The target is nucleotide pyrophosphohydrolase from Lactobacillaceae.

Target sequence: MSTETEKVIADLIAFRDQRQWQDFHTLTNLSRALGLEASEVEKIFLWKENDQALTQQDKTELKFELADVLTYAYYMCEKLKVDPNEIVEAKLAQNKKRHWQFEQKRGTK

Starting binder sequence: NHEDSSLAEEIFVVISHRLRKLRRHGKISAETYDRLSDKATDILKKTEDAREAVILLGEILSELRKI

All structures and effects on binding here are computed, not measured, and reflect a model's assessment of the interface.

In the binder's first helix, E9 touches target F24 and hydrogen-bonds to N29; in its second, T41 hydrogen-bonds to target W21. What follows from E to Q at position 9 with T to V at position 41?

Prediction: The mutant ranks worse and cannot be placed reliably. It gives up a charge and a hydroxyl, and either could matter.

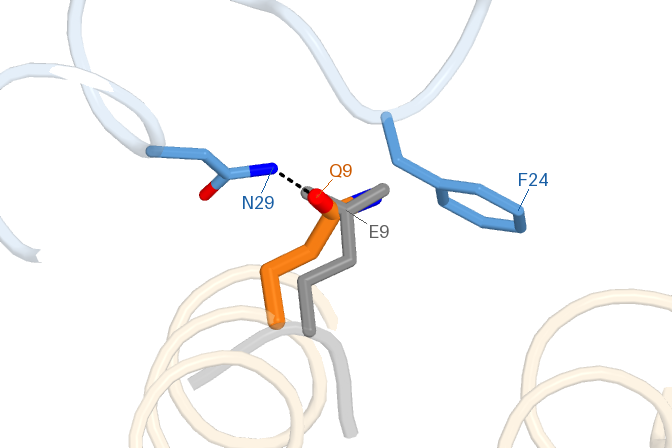
E to Q at position 9 near target F24 and N29, with the old side chain gray, the new orange and target residues blue. Dashes in these pictures mark polar contacts in a single prediction; a bond that most other predictions lack is treated as absent in the text.

Binder F12, in the first helix, rests against target W21. How does F to Y at position 12 fare?

Prediction: The modelled interface deteriorates, and the binder's placement becomes uncertain. A hydroxyl may suit this aromatic patch poorly.

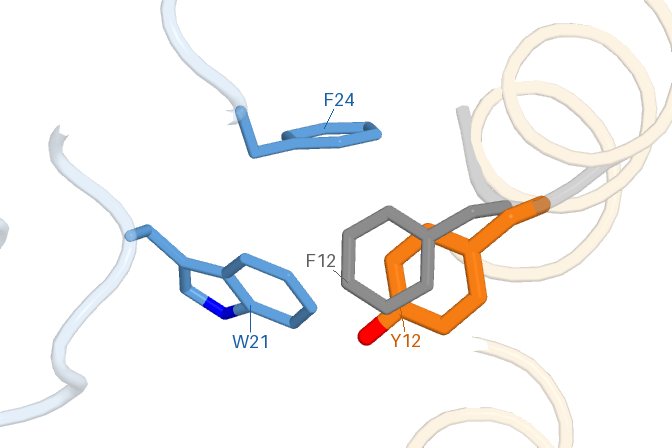
F to Y at position 12 near target W21 and F24.

What does T to V at position 41 do alone, removing the hydroxyl that bonds to target W21?

Prediction: Predicted affinity decreases, with no dependable binding arrangement. Valine is similar in shape, so this design may rely on that hydrogen bond.

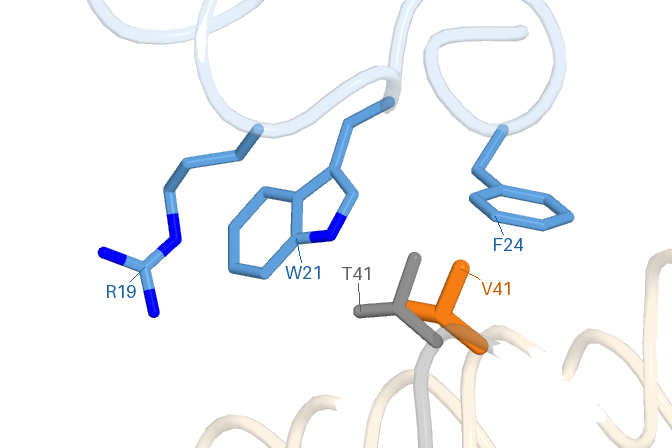
T to V at position 41 near target R19, W21 and F24.

Binder R24, in the first helix, forms salt bridges with target E61, E65 and D68 and touches F64. Binder K45, in the second, meets target Q20. What about R to A at position 24 with K to P at position 45?

Prediction: This mutant ranks far worse and lacks a trustworthy placement. Alanine cannot pair with the acids and proline tends to break helices, so both are suspects.

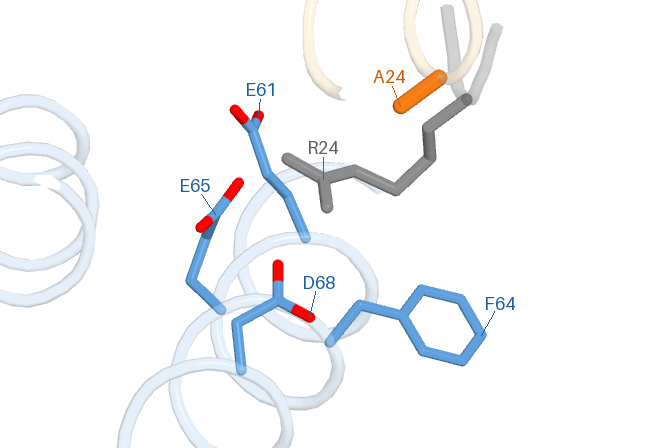
R to A at position 24 near target E61, F64, E65 and D68.

First-helix K21 pairs with target E37, E65 and D68 and touches E40, while second-helix D34 pairs with target R19. What comes of K to R at position 21 with D to N at position 34?

Prediction: The ranking is essentially unchanged, and the incumbent stays. Binder R21 bridges to target E40, E61 and E65, while binder N34 only grazes R19. The acidic patch seems to accept either positive residue.

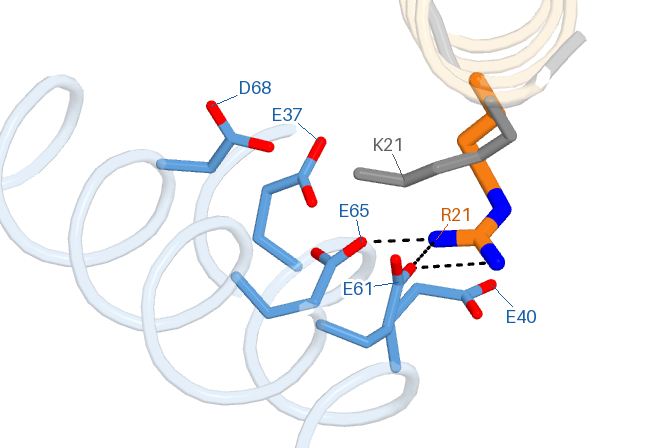
K to R at position 21 near target E37, E40, E61, E65 and D68.

First-helix H17 touches target L36 and hydrogen-bonds to E37 and E40; binder E9 bonds to target N29. How does E to F at position 9 with H to K at position 17 compare?

Prediction: Predicted affinity decreases. Binder F9 touches target F24 and N29 without the hydrogen bond, and binder K17 bridges to target E37, E65 and D68. The binder shifts, and its K21 loses target E37, perhaps because the lysines compete.

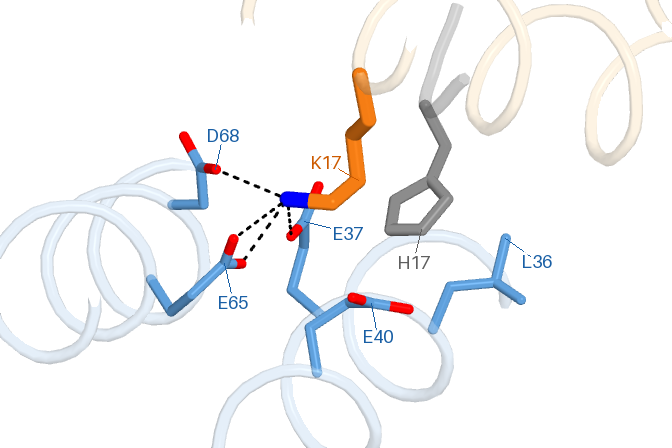
H to K at position 17 near target L36, E37, E40, E65 and D68.

First-helix E10 lies against target R32, and binder F12 against target W21. What happens with E to I at position 10 and F to Y at position 12?

Prediction: The modelled interface deteriorates sharply, leaving the placement unresolved. Tyrosine alone cost less, suggesting that losing the acid beside target R32 adds to the damage.

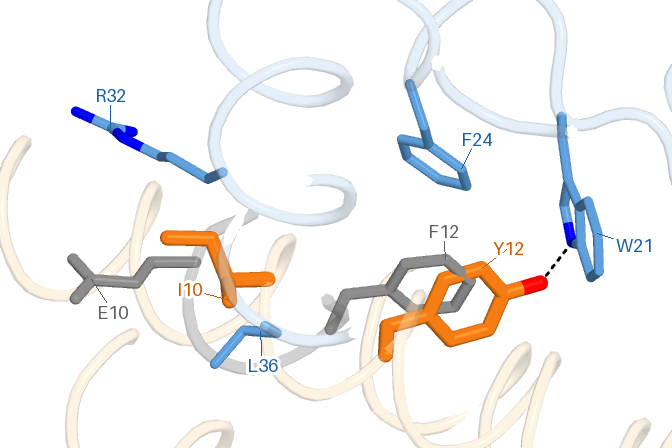
E to I at position 10 and F to Y at position 12 near target W21, F24, R32 and L36.

Binder K21 and R24 share target E65 and D68. What is the effect of K to G at position 21 with R to M at position 24?

Prediction: Predicted affinity decreases steeply, and no reliable arrangement emerges. Neither replacement complements the acids, and glycine may also loosen the helix.

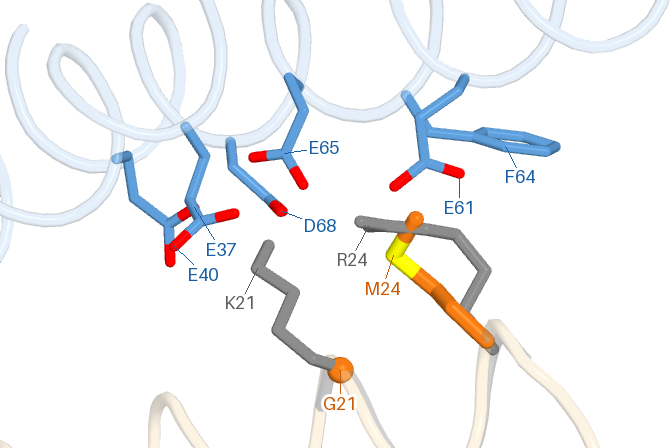
R to M at position 24 and K to G at position 21, overlaid on the incumbent's pose near target E37, E40, E61, F64, E65 and D68.

First-helix H25 hydrogen-bonds to target E61, and second-helix S37 to target R19. Where does H to F at position 25 with S to A at position 37 rank?

Prediction: It is about level with the incumbent, which stays. Binder F25 leans on target E61, binder A37 hardly reaches target R19, and nearby salt bridges rearrange. A new one from binder D38 to target R19 may offset the lost hydrogen bonds.

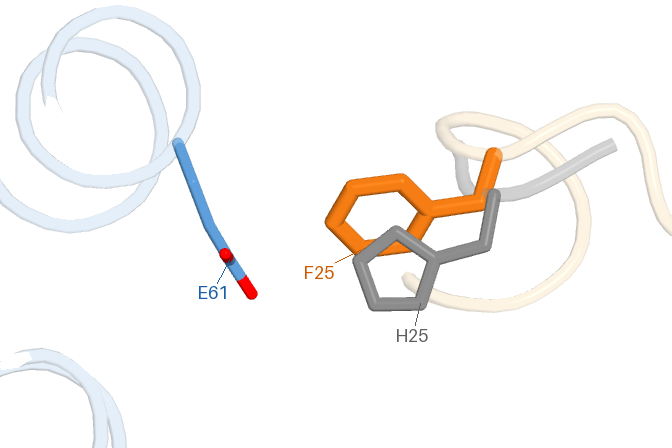
H to F at position 25 near target E61.

Binder F12 contacts target W21. What does F to W at position 12 do?

Prediction: The modelled interface improves, making this mutant the incumbent. The larger ring reaches both target W21 and F24, probably covering the aromatic patch more fully. Binder D38 also pairs with target R19, and binder K45 hydrogen-bonds to target Q20.

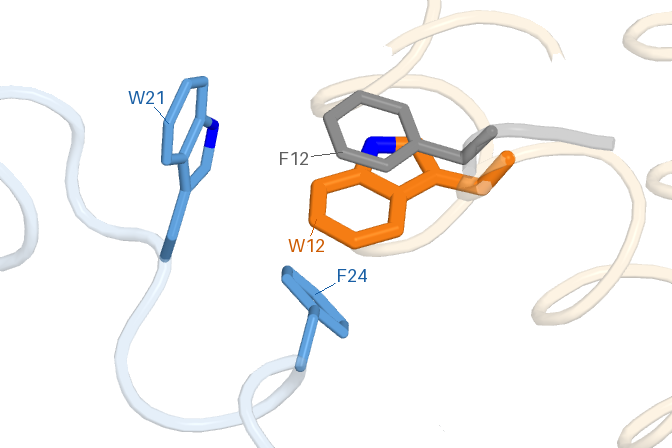
F to W at position 12 near target W21 and F24.

Binder H25 bonds to target E61, and second-helix D38 pairs with target R19. What follows from H to I at position 25 with D to N at position 38?

Prediction: The mutant ranks worse. Neither new residue keeps a consistent contact, and binder K21 loses target E37, E40 and D68. Weaker polar pairing is a plausible cause.

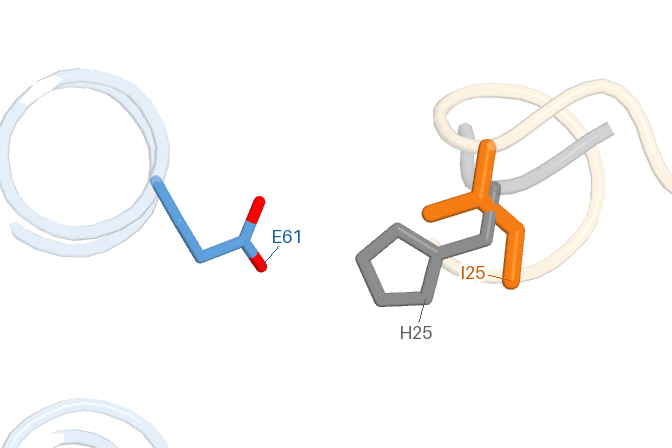
H to I at position 25 near target E61.

Binder E10 meets target R32, and binder K21 sits among the target's acids. What about E to S at position 10 with K to N at position 21?

Prediction: Predicted affinity decreases greatly, and the placement is doubtful. Both mutations remove a charge that faces an opposite one, though their shares cannot be separated.

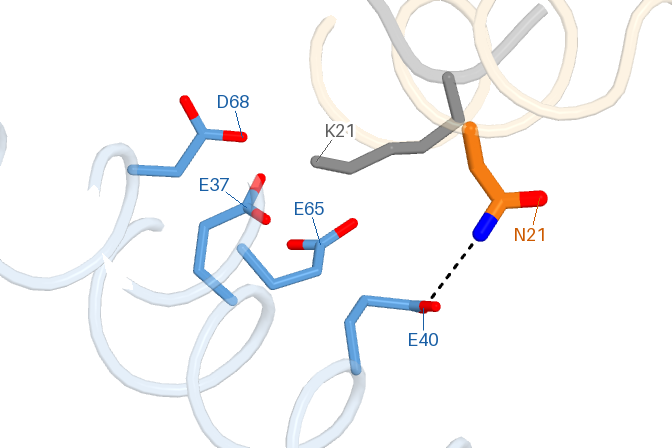
K to N at position 21 near target E37, E40, E65 and D68.

Binder R24 bridges to target E61, E65 and D68, and binder H25 bonds to E61. How does R to N at position 24 with H to Y at position 25 fare?

Prediction: The modelled interface deteriorates. Binder Y25 touches target E61, but binder N24 finds no lasting partner. Since an aromatic ring at 25 was tolerated earlier, the missing arginine is the likelier cause.

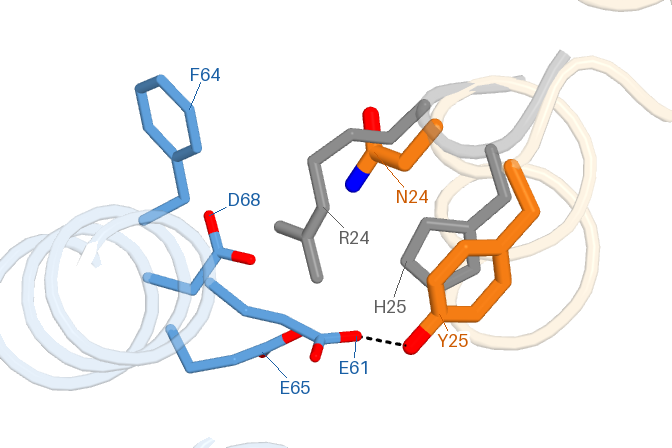
R to N at position 24 and H to Y at position 25 near target E61, F64, E65 and D68.

In the first helix, S16 has no regular partner, while R20 pairs with target E37 and D68 and touches Y72. What comes of S to I at position 16 with R to K at position 20?

Prediction: Predicted affinity increases greatly, and both mutations join the incumbent. Binder I16 adds a nonpolar contact with target W21, while binder K20 keeps the salt bridges and hydrogen-bonds to target Y72. Either or both could be responsible.

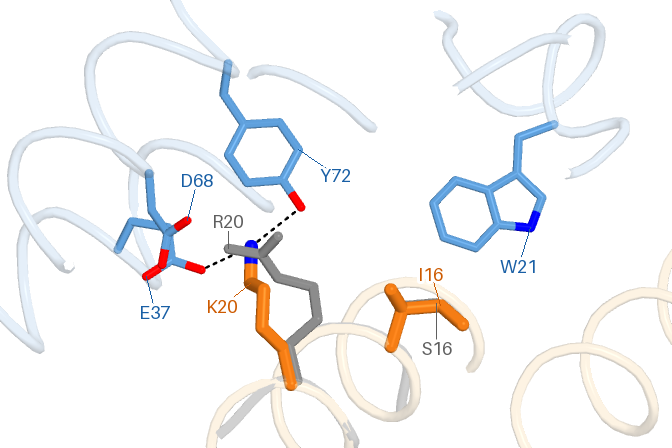
R to K at position 20 and S to I at position 16 near target W21, E37, D68 and Y72.

Binder E9 hydrogen-bonds to target N29, and binder E10 lies against target R32. What happens with E to D at position 9 and E to H at position 10?

Prediction: The mutant ranks far worse, although binder H10 hydrogen-bonds to target R32. The shorter D9 touches target N29 without bonding to it. Reduced reach at 9 and lost charge at 10 may both contribute.

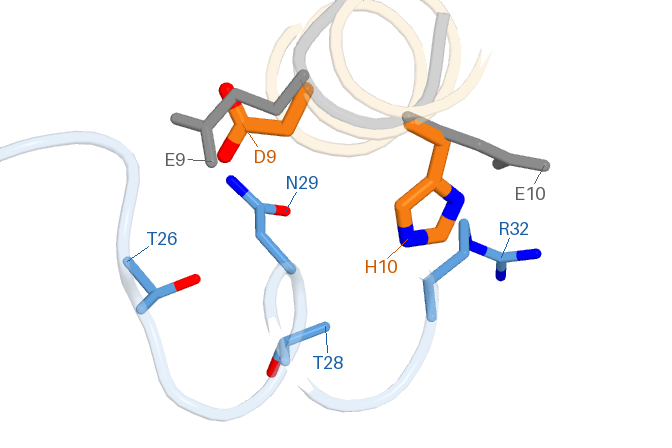
E to H at position 10 and E to D at position 9 near target T26, T28, N29 and R32.

Binder S37 bonds to target R19; binder T41 bonds to target W21 and now also touches F24. How does S to A at position 37 with T to V at position 41 compare?

Prediction: The modelled interface improves, and both mutations are carried forward. Binder V41 nestles against target W21 and F24, binder A37 brushes R19 and W21, and the backbone of binder D34 bonds to R19. Valine hurt earlier, so it may depend on more nonpolar neighbours: binder W12, I16 and A37.

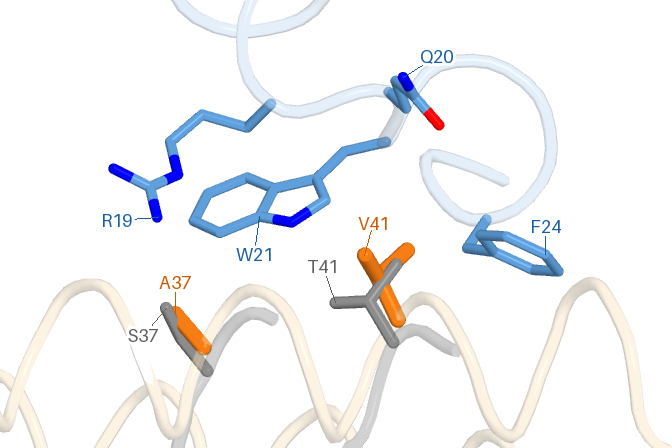
T to V at position 41 and S to A at position 37 near target R19, Q20, W21 and F24.

Binder E10 touches target R32, and binder K20 engages target E37, D68 and Y72. What is the effect of E to Q at position 10 with K to R at position 20?

Prediction: Predicted affinity decreases. Binder Q10 still touches target R32, and binder R20 keeps target D68 and Y72 but loses E37. Binder K21 trades target E37 and D68 for E40 and E61. Arginine may fit these acids less well, though the lost charge at 10 could also matter.

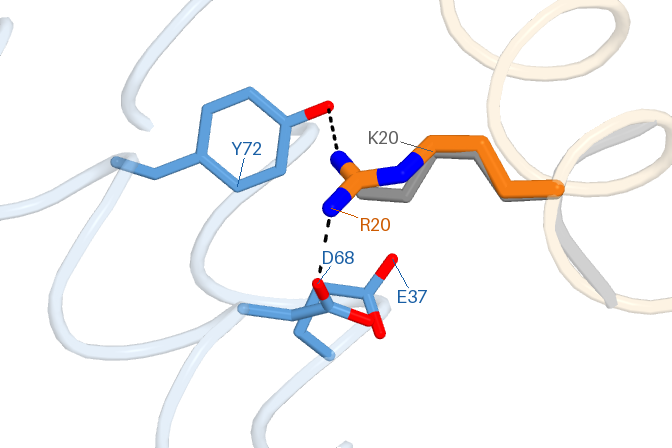
K to R at position 20 near target E37, D68 and Y72.

The best design, ranking far better than the start, carries W12, I16, K20, A37 and V41: NHEDSSLAEEIWVVIIHRLKKLRRHGKISAETYDRLADKAVDILKKTEDAREAVILLGEILSELRKI

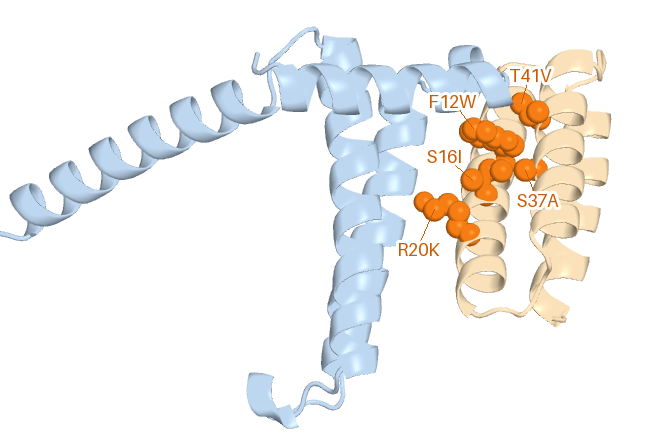
The final complex, with the target pale blue, the binder pale orange and side chains that differ from the start as orange spheres.

The predictions favor nonpolar cover for target W21 and F24: tryptophan at binder position 12, isoleucine at 16 and, in that setting, valine at 41 alongside alanine at 37. For the acidic patch around target E37, E40, E61, E65 and D68, they favor lysine at binder position 20, a positive residue at 21 and arginine at 24, with H17 retained. Binder E9 and E10 suit target N29 and R32, and binder D34 and D38 complement target R19.

They disfavor tyrosine at 12, neutral residues at 21 or 24, and replacing the glutamates at 9 or 10, although most of this evidence comes from paired mutations.